The target was a DUF924 domain-containing protein from Pseudomonadota, and the sequence used may represent a single domain of it. Its binding site combined an extended N-terminal segment, several helical stretches and the C-terminal tail.

Target sequence: MFSVMPLVHAEGPGHRERLERVVALAERIAREVPEPLRPLHEFSAGQARGHLDVITRFGRFPHRNPILGRASTPEEEAYLAKGDFVHQRRMP

The starting design was an 88-residue minibinder: MKSFRELFEEKIKKEIEKRLSKAGEKIEFDVEILEDGSLVIKAPKDDLYLRPLAFNIADFYGDYIIEELLEEGADKEEAKKFIEIFNQ

All structures and effects described here were predicted, and none came from measurement. At the start, the binder's second strand paired with the target's N-terminal segment, its second helix lay across the site, and its first and third helices made further contacts. Each mutant was compared with the reference, the best design up to that point.

## Mutant 1: position 23

With alanine 23 changed to tyrosine, the design was predicted to bind better than the reference. The alanine, in the first helix, had no steady target contact, whereas the tyrosine just reached target Pro36 and Leu40. Binder Leu53 also gained packing against target Leu40 and Met91, although some contacts elsewhere were lost. The larger ring may have helped enclose this nonpolar patch. Tyr23 was carried forward.

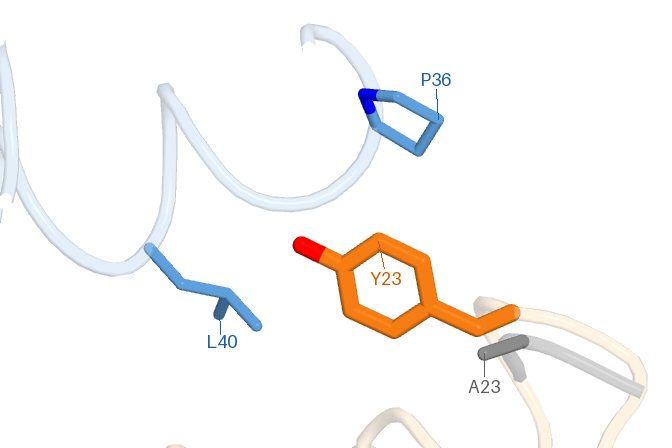
Alanine 23 to tyrosine near target Pro36 and Leu40, with the old side chain gray, the new one orange and target residues blue. Only one of the repeated predictions is pictured each time, with dashes for its possible hydrogen bonds; a bond that most other predictions lack is treated as absent in the text.

## Mutant 2: positions 39, 43 and 46

For leucine 39 to valine, alanine 43 to serine and aspartate 46 to serine together, predicted binding held steady. Val39, in the second strand, formed a backbone hydrogen bond with target Val4. In the following loop, position 43 still only grazed target Met1, and position 46 remained without a stable partner. The reference was unchanged.

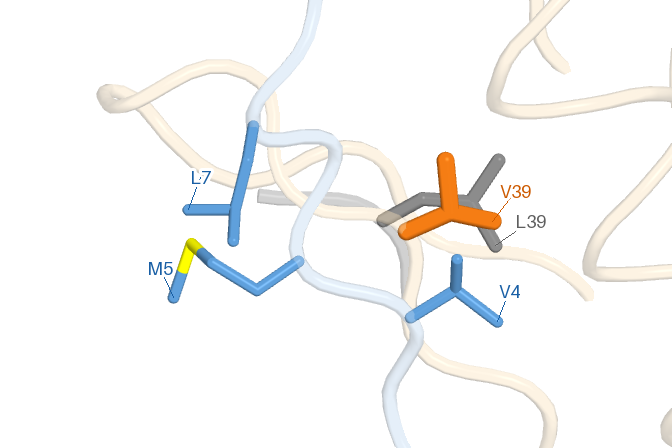
Leucine 39 to valine, with target Val4, Met5 and Leu7.

## Mutant 3: positions 59, 60 and 84

Combining aspartate 59 to leucine, phenylalanine 60 to valine and glutamate 84 to arginine sent predicted binding downward. In the second helix, Phe60 had rested against target Ser44, Gln47, Ala48 and His51, while valine reached only Phe43 and Gln47. Leu59 exchanged target Val8 for His9, Val22 and Ala48, and Arg84, in the third helix, hydrogen-bonded to the backbone of target Leu68. Losing the ring plausibly outweighed these gains, but the mutations were not separated here. None was kept.

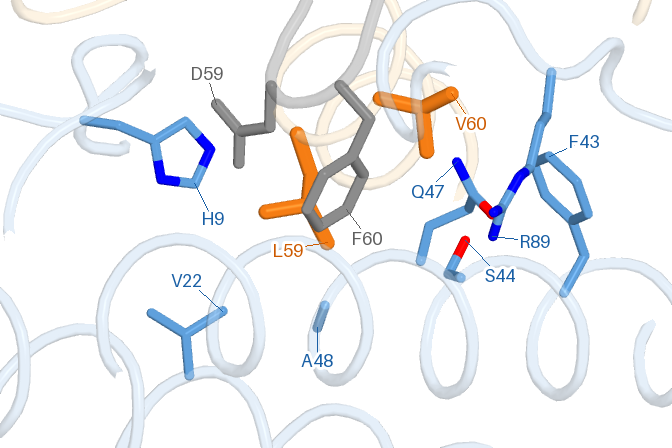
Phenylalanine 60 to valine and aspartate 59 to leucine, with target His9, Val22, Phe43, Gln47 and Ala48.

## Mutant 4: position 40

Changing valine 40 to glutamine was neutral for predicted binding. This strand residue traded glancing contacts with target Phe2 and Ser3 for packing against Met1. Strands pair through their backbones, which may explain the tolerance. Valine was retained.

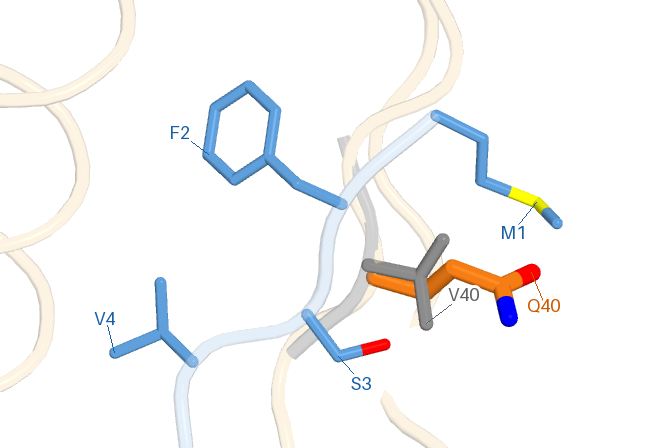
Valine 40 to glutamine beside target Met1 through Val4.

## Mutant 5: position 67

The glutamate 67 to lysine mutant looked like a worse binder than the reference in the prediction. From the second helix, the glutamate had hydrogen-bonded to target His87 and Gln88, whereas lysine merely brushed Gln88. A carboxylate accepts hydrogen bonds and a charged lysine side chain cannot, a likely reason for the loss. The mutation was discarded.

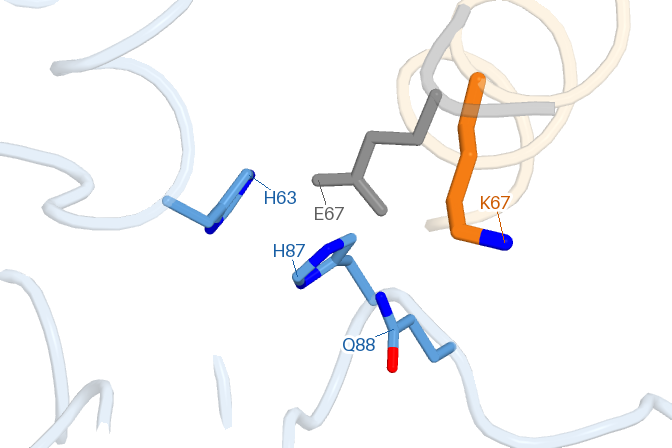
Glutamate 67 to lysine, with target His63, His87 and Gln88.

## Mutant 6: position 67 again

For glutamate 67 to threonine, predicted binding also worsened. Threonine lost the bonds to target His87 and Gln88 and found no lasting replacement. Since a neutral residue fared poorly too, the position seemed to need glutamate's reach and accepting groups, beyond simply avoiding positive charge. Glu67 stayed.

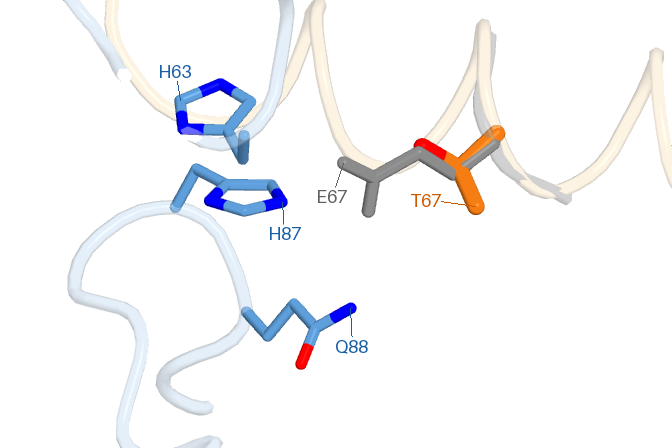
Glutamate 67 to threonine, with target His63, His87 and Gln88.

## Mutant 7: position 51

With arginine 51 changed to tyrosine, predicted binding fell sharply. The arginine, early in the second helix, had only skimmed target Ser3. Tyrosine packed against it and hydrogen-bonded to the backbone of Ser3 and Val4, but the binder shifted on the target. Binder Leu48, Pro52 and Phe60 lost packing with target Leu37, Leu40 and Ser44, respectively. Accommodating the rigid ring apparently cost more than the new bonds returned, and the reference stood.

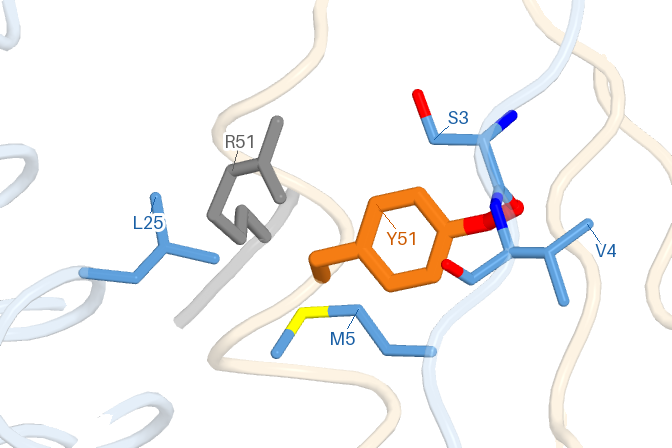
Arginine 51 to tyrosine near target Ser3, Val4, Met5 and Leu25, with the old binder overlaid on the new pose.

## Mutant 8: position 53

Changing leucine 53 to isoleucine helped predicted binding. In the second helix, leucine had touched target Leu40 and Met91, and isoleucine kept only Leu40. A nonpolar side chain suited these neighbors in either case, and the contacts did not explain the improvement. Ile53 joined the reference.

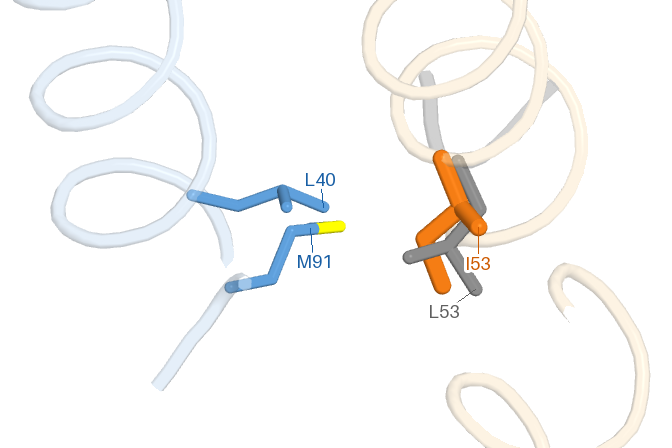
Leucine 53 to isoleucine, with target Leu40 and Met91.

## Mutant 9: position 39

Tested alone, leucine 39 to valine was predicted to bind neither better nor worse than the reference. The smaller residue gave up packing against target Val4 but preserved the backbone hydrogen bond to it, again suggesting that strand pairing mattered more than the exact side chain. Leucine remained.

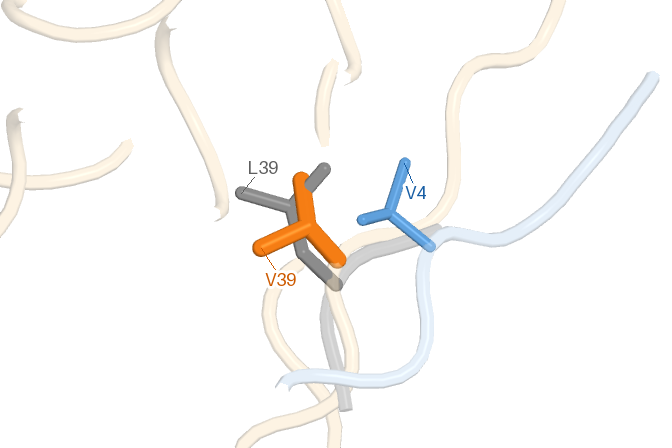
Leucine 39 to valine beside target Val4.

## Mutant 10: positions 42, 50 and 86

For lysine 42 to alanine, leucine 50 to phenylalanine and phenylalanine 86 to alanine, the computed verdict was weaker binding. Strand position 42 switched from target Met1 to Phe2, while position 50 in the second helix lost its contact with Phe2. In the third helix, position 86 exchanged target His9 for Val8. The backbone bond between binder Leu39 and target Val4 also disappeared. The hold on the N-terminal segment may have loosened, though no single mutation could be blamed. All three were dropped.

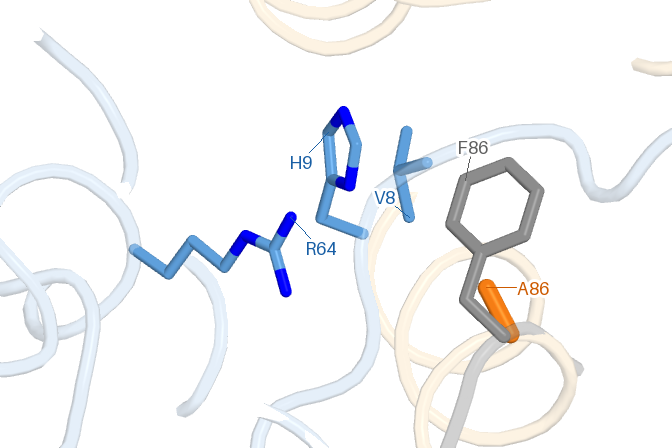
Phenylalanine 86 to alanine, with target Val8, His9 and Arg64.

## Mutant 11: position 60

Mutating phenylalanine 60 to threonine drove predicted binding steeply downward. The ring had bridged target Val8 and the helical surface formed by Ser44, Gln47, Ala48 and His51. The mutant could not be placed reliably on the target, so its contacts were unknown. A small, branched side chain probably could not fill this space, consistent with the earlier valine. Phe60 was retained.

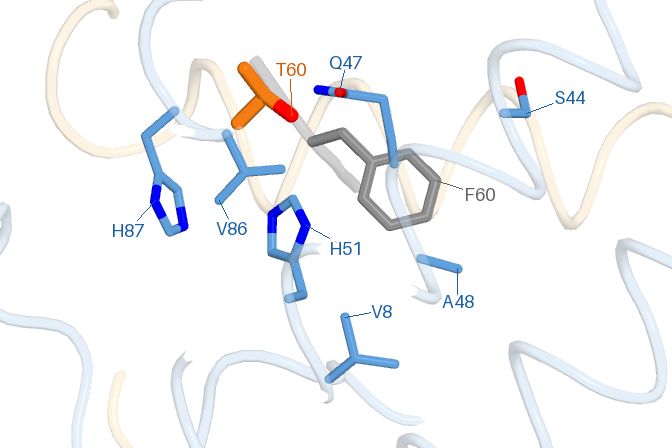
Phenylalanine 60 to threonine, with target Val8, Ser44, Gln47, Ala48 and His51.

## Mutant 12: position 87

Changing the binder's asparagine 87 to leucine hurt predicted binding. At the end of the third helix, the asparagine had hydrogen-bonded to the backbone of target Glu11. Leucine instead lay against target His9 and Arg64 and bonded to Arg64 through its backbone, while binder Phe86 and Ile83 lost their respective packing on those residues. The added nonpolar contact apparently did not compensate for these losses and the missing amide. The reference was kept.

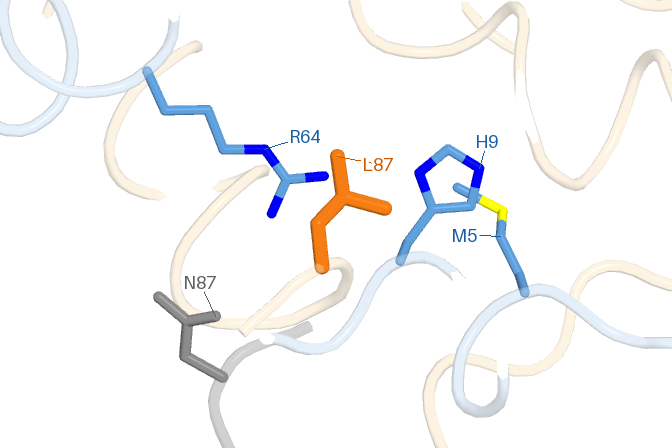
Asparagine 87 to leucine near target Met5, His9 and Arg64, with the old binder overlaid on the new pose.

## Mutant 13: positions 19, 83 and 86

The mutant combining arginine 19 to asparagine, isoleucine 83 to leucine and phenylalanine 86 to methionine was modelled as a better binder than the reference. In the first helix, Asn19 still touched target Met91 but lacked the arginine's bonds to the tail's backbone, and binder Lys22 now bonded to the Met91 backbone. Leu83 preserved packing against target Arg64, Ile67 and Leu68, while Met86 lay more loosely against target His9. Removing a positive charge near the arginine-bearing tail may have helped, but the contributions could not be separated. All three were carried forward.

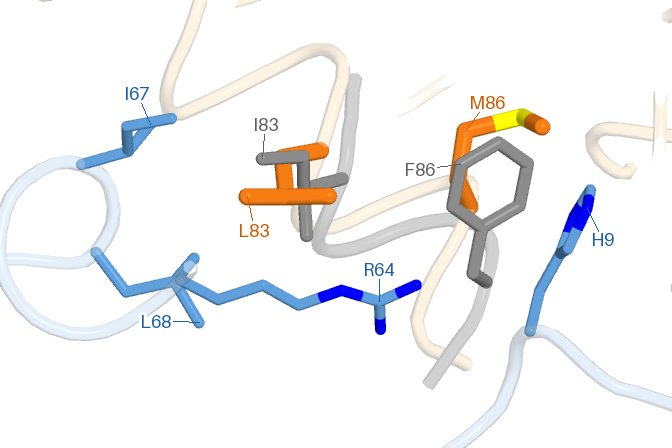
Isoleucine 83 to leucine and phenylalanine 86 to methionine, with target His9, Arg64, Ile67 and Leu68.

## Mutant 14: position 55

For phenylalanine 55 to asparagine, predicted binding stayed about the same. This second-helix residue lost its packing against target Val4 and only grazed Met5. The strand pairing also shifted, with binder Leu39 bonding to target Met5 instead of Val4, and binder Gly37 to target Leu7. The alternative pairing may have offset the lost contacts. The mutation was not adopted.

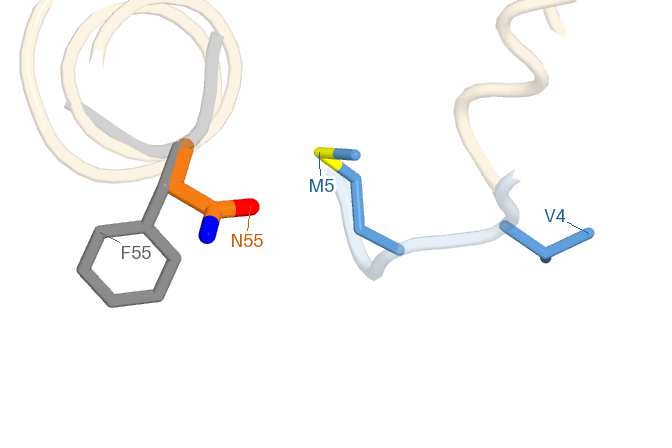
Phenylalanine 55 to asparagine, with target Val4 and Met5.

## Mutant 15: positions 23, 59 and 64

Together, tyrosine 23 to aspartate, aspartate 59 to glycine and tyrosine 64 to phenylalanine moved predicted binding far downward. Position 23 lost target Leu40, and position 59 lost target Val8 while keeping its backbone bond to His9. Phe64 preserved the packing against target His87 and Gln88. A charge beside a nonpolar patch and a flexible glycine within the second helix were both plausible causes, though neither was isolated. The reference was unchanged.

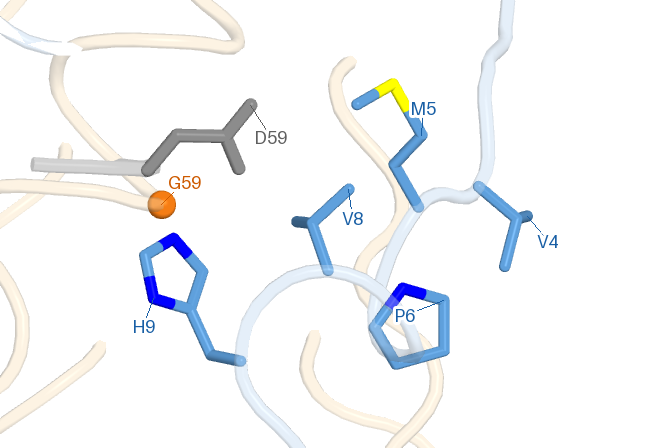
Aspartate 59 to glycine, with target Val4, Met5, Pro6, Val8 and His9.

## Mutant 16: position 62

Changing glycine 62 to leucine was predicted to help binding. Glycine had made no stable target contact, whereas leucine packed against target His9. Binder Asp59 and Tyr23 also gained hydrogen bonds to the backbones of target Leu7 and Pro92, respectively. Leucine probably filled unused space and, favoring helices more than glycine does, may have steadied the second helix. This mutant became the reference.

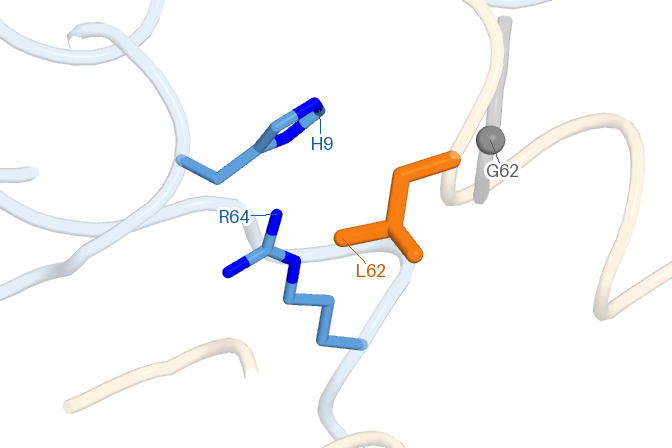
Glycine 62 to leucine, with target His9 and Arg64.

## Mutant 17: positions 51, 62 and 63

With arginine 51 to tryptophan, leucine 62 to serine and aspartate 63 to threonine, all in the second helix, the mutant was predicted to bind far worse than the reference. Position 51 moved from target Phe2 to Ser3, and Ser62 lost target His9. Thr63 hydrogen-bonded to target Arg64 but lacked the aspartate's salt bridge to it and its hydrogen bond to target His63. The lost charge, the lost packing and another bulky ring at 51 could each have contributed. None of the mutations was kept.

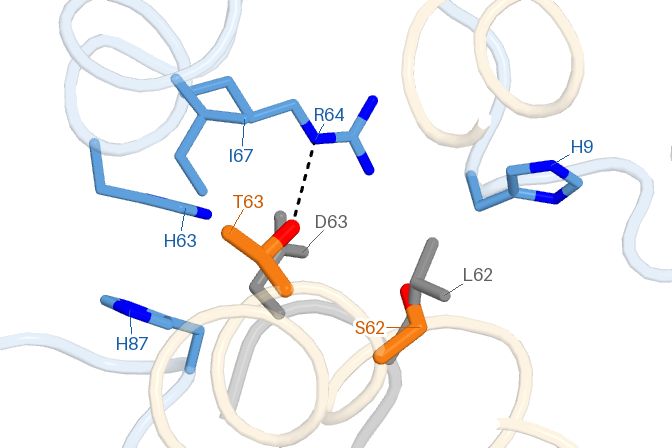
Aspartate 63 to threonine and leucine 62 to serine, with target His9, His63, Arg64, Ile67 and His87.

## The resulting design

The best design overall was mutant 16: MKSFRELFEEKIKKEIEKNLSKYGEKIEFDVEILEDGSLVIKAPKDDLYLRPIAFNIADFYLDYIIEELLEEGADKEEAKKFLEIMNQ

It differed from the start by Asn19, Tyr23, Ile53, Leu62, Leu83 and Met86. It was predicted to bind far better than the starting design, and its interface was modelled with confidence.

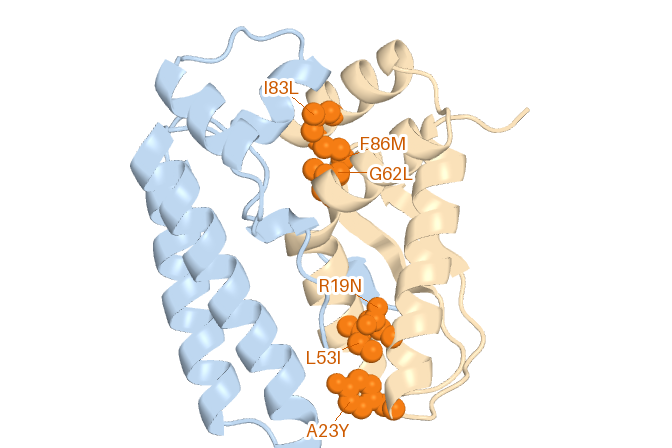
The final complex, with the target pale blue, the binder pale orange and side chains that differ from the start as orange spheres.

The predictions favored a binder anchored by its second helix. The clearest preferences were a large aromatic ring at position 60, against target Val8, Ser44, Gln47, Ala48 and His51, and glutamate at 67, hydrogen-bonded to target His87 and Gln88. Leucine at 62 covered target His9, while isoleucine at 53 and tyrosine at 23 in the first helix met target Leu40. Aspartate at 59, beside target Leu7 and Val8, and aspartate at 63, paired with target Arg64, also seemed useful, although both were changed only in combinations.

Around this helix, the predictions favored backbone pairing between the second strand and the target's N-terminal segment, with some freedom in the side chains at 39 and 40. In the third helix, an aliphatic residue at 83 stayed against target Ile67 and Leu68, and asparagine at 87, bonded to target Glu11, was preferred to leucine. The predictions argued against small residues at 60, lysine or threonine at 67 and bulky aromatics at 51, and less certainly against aspartate at 23 or glycine at 59. New contacts did not ensure better predicted binding, particularly when established ones were lost in exchange.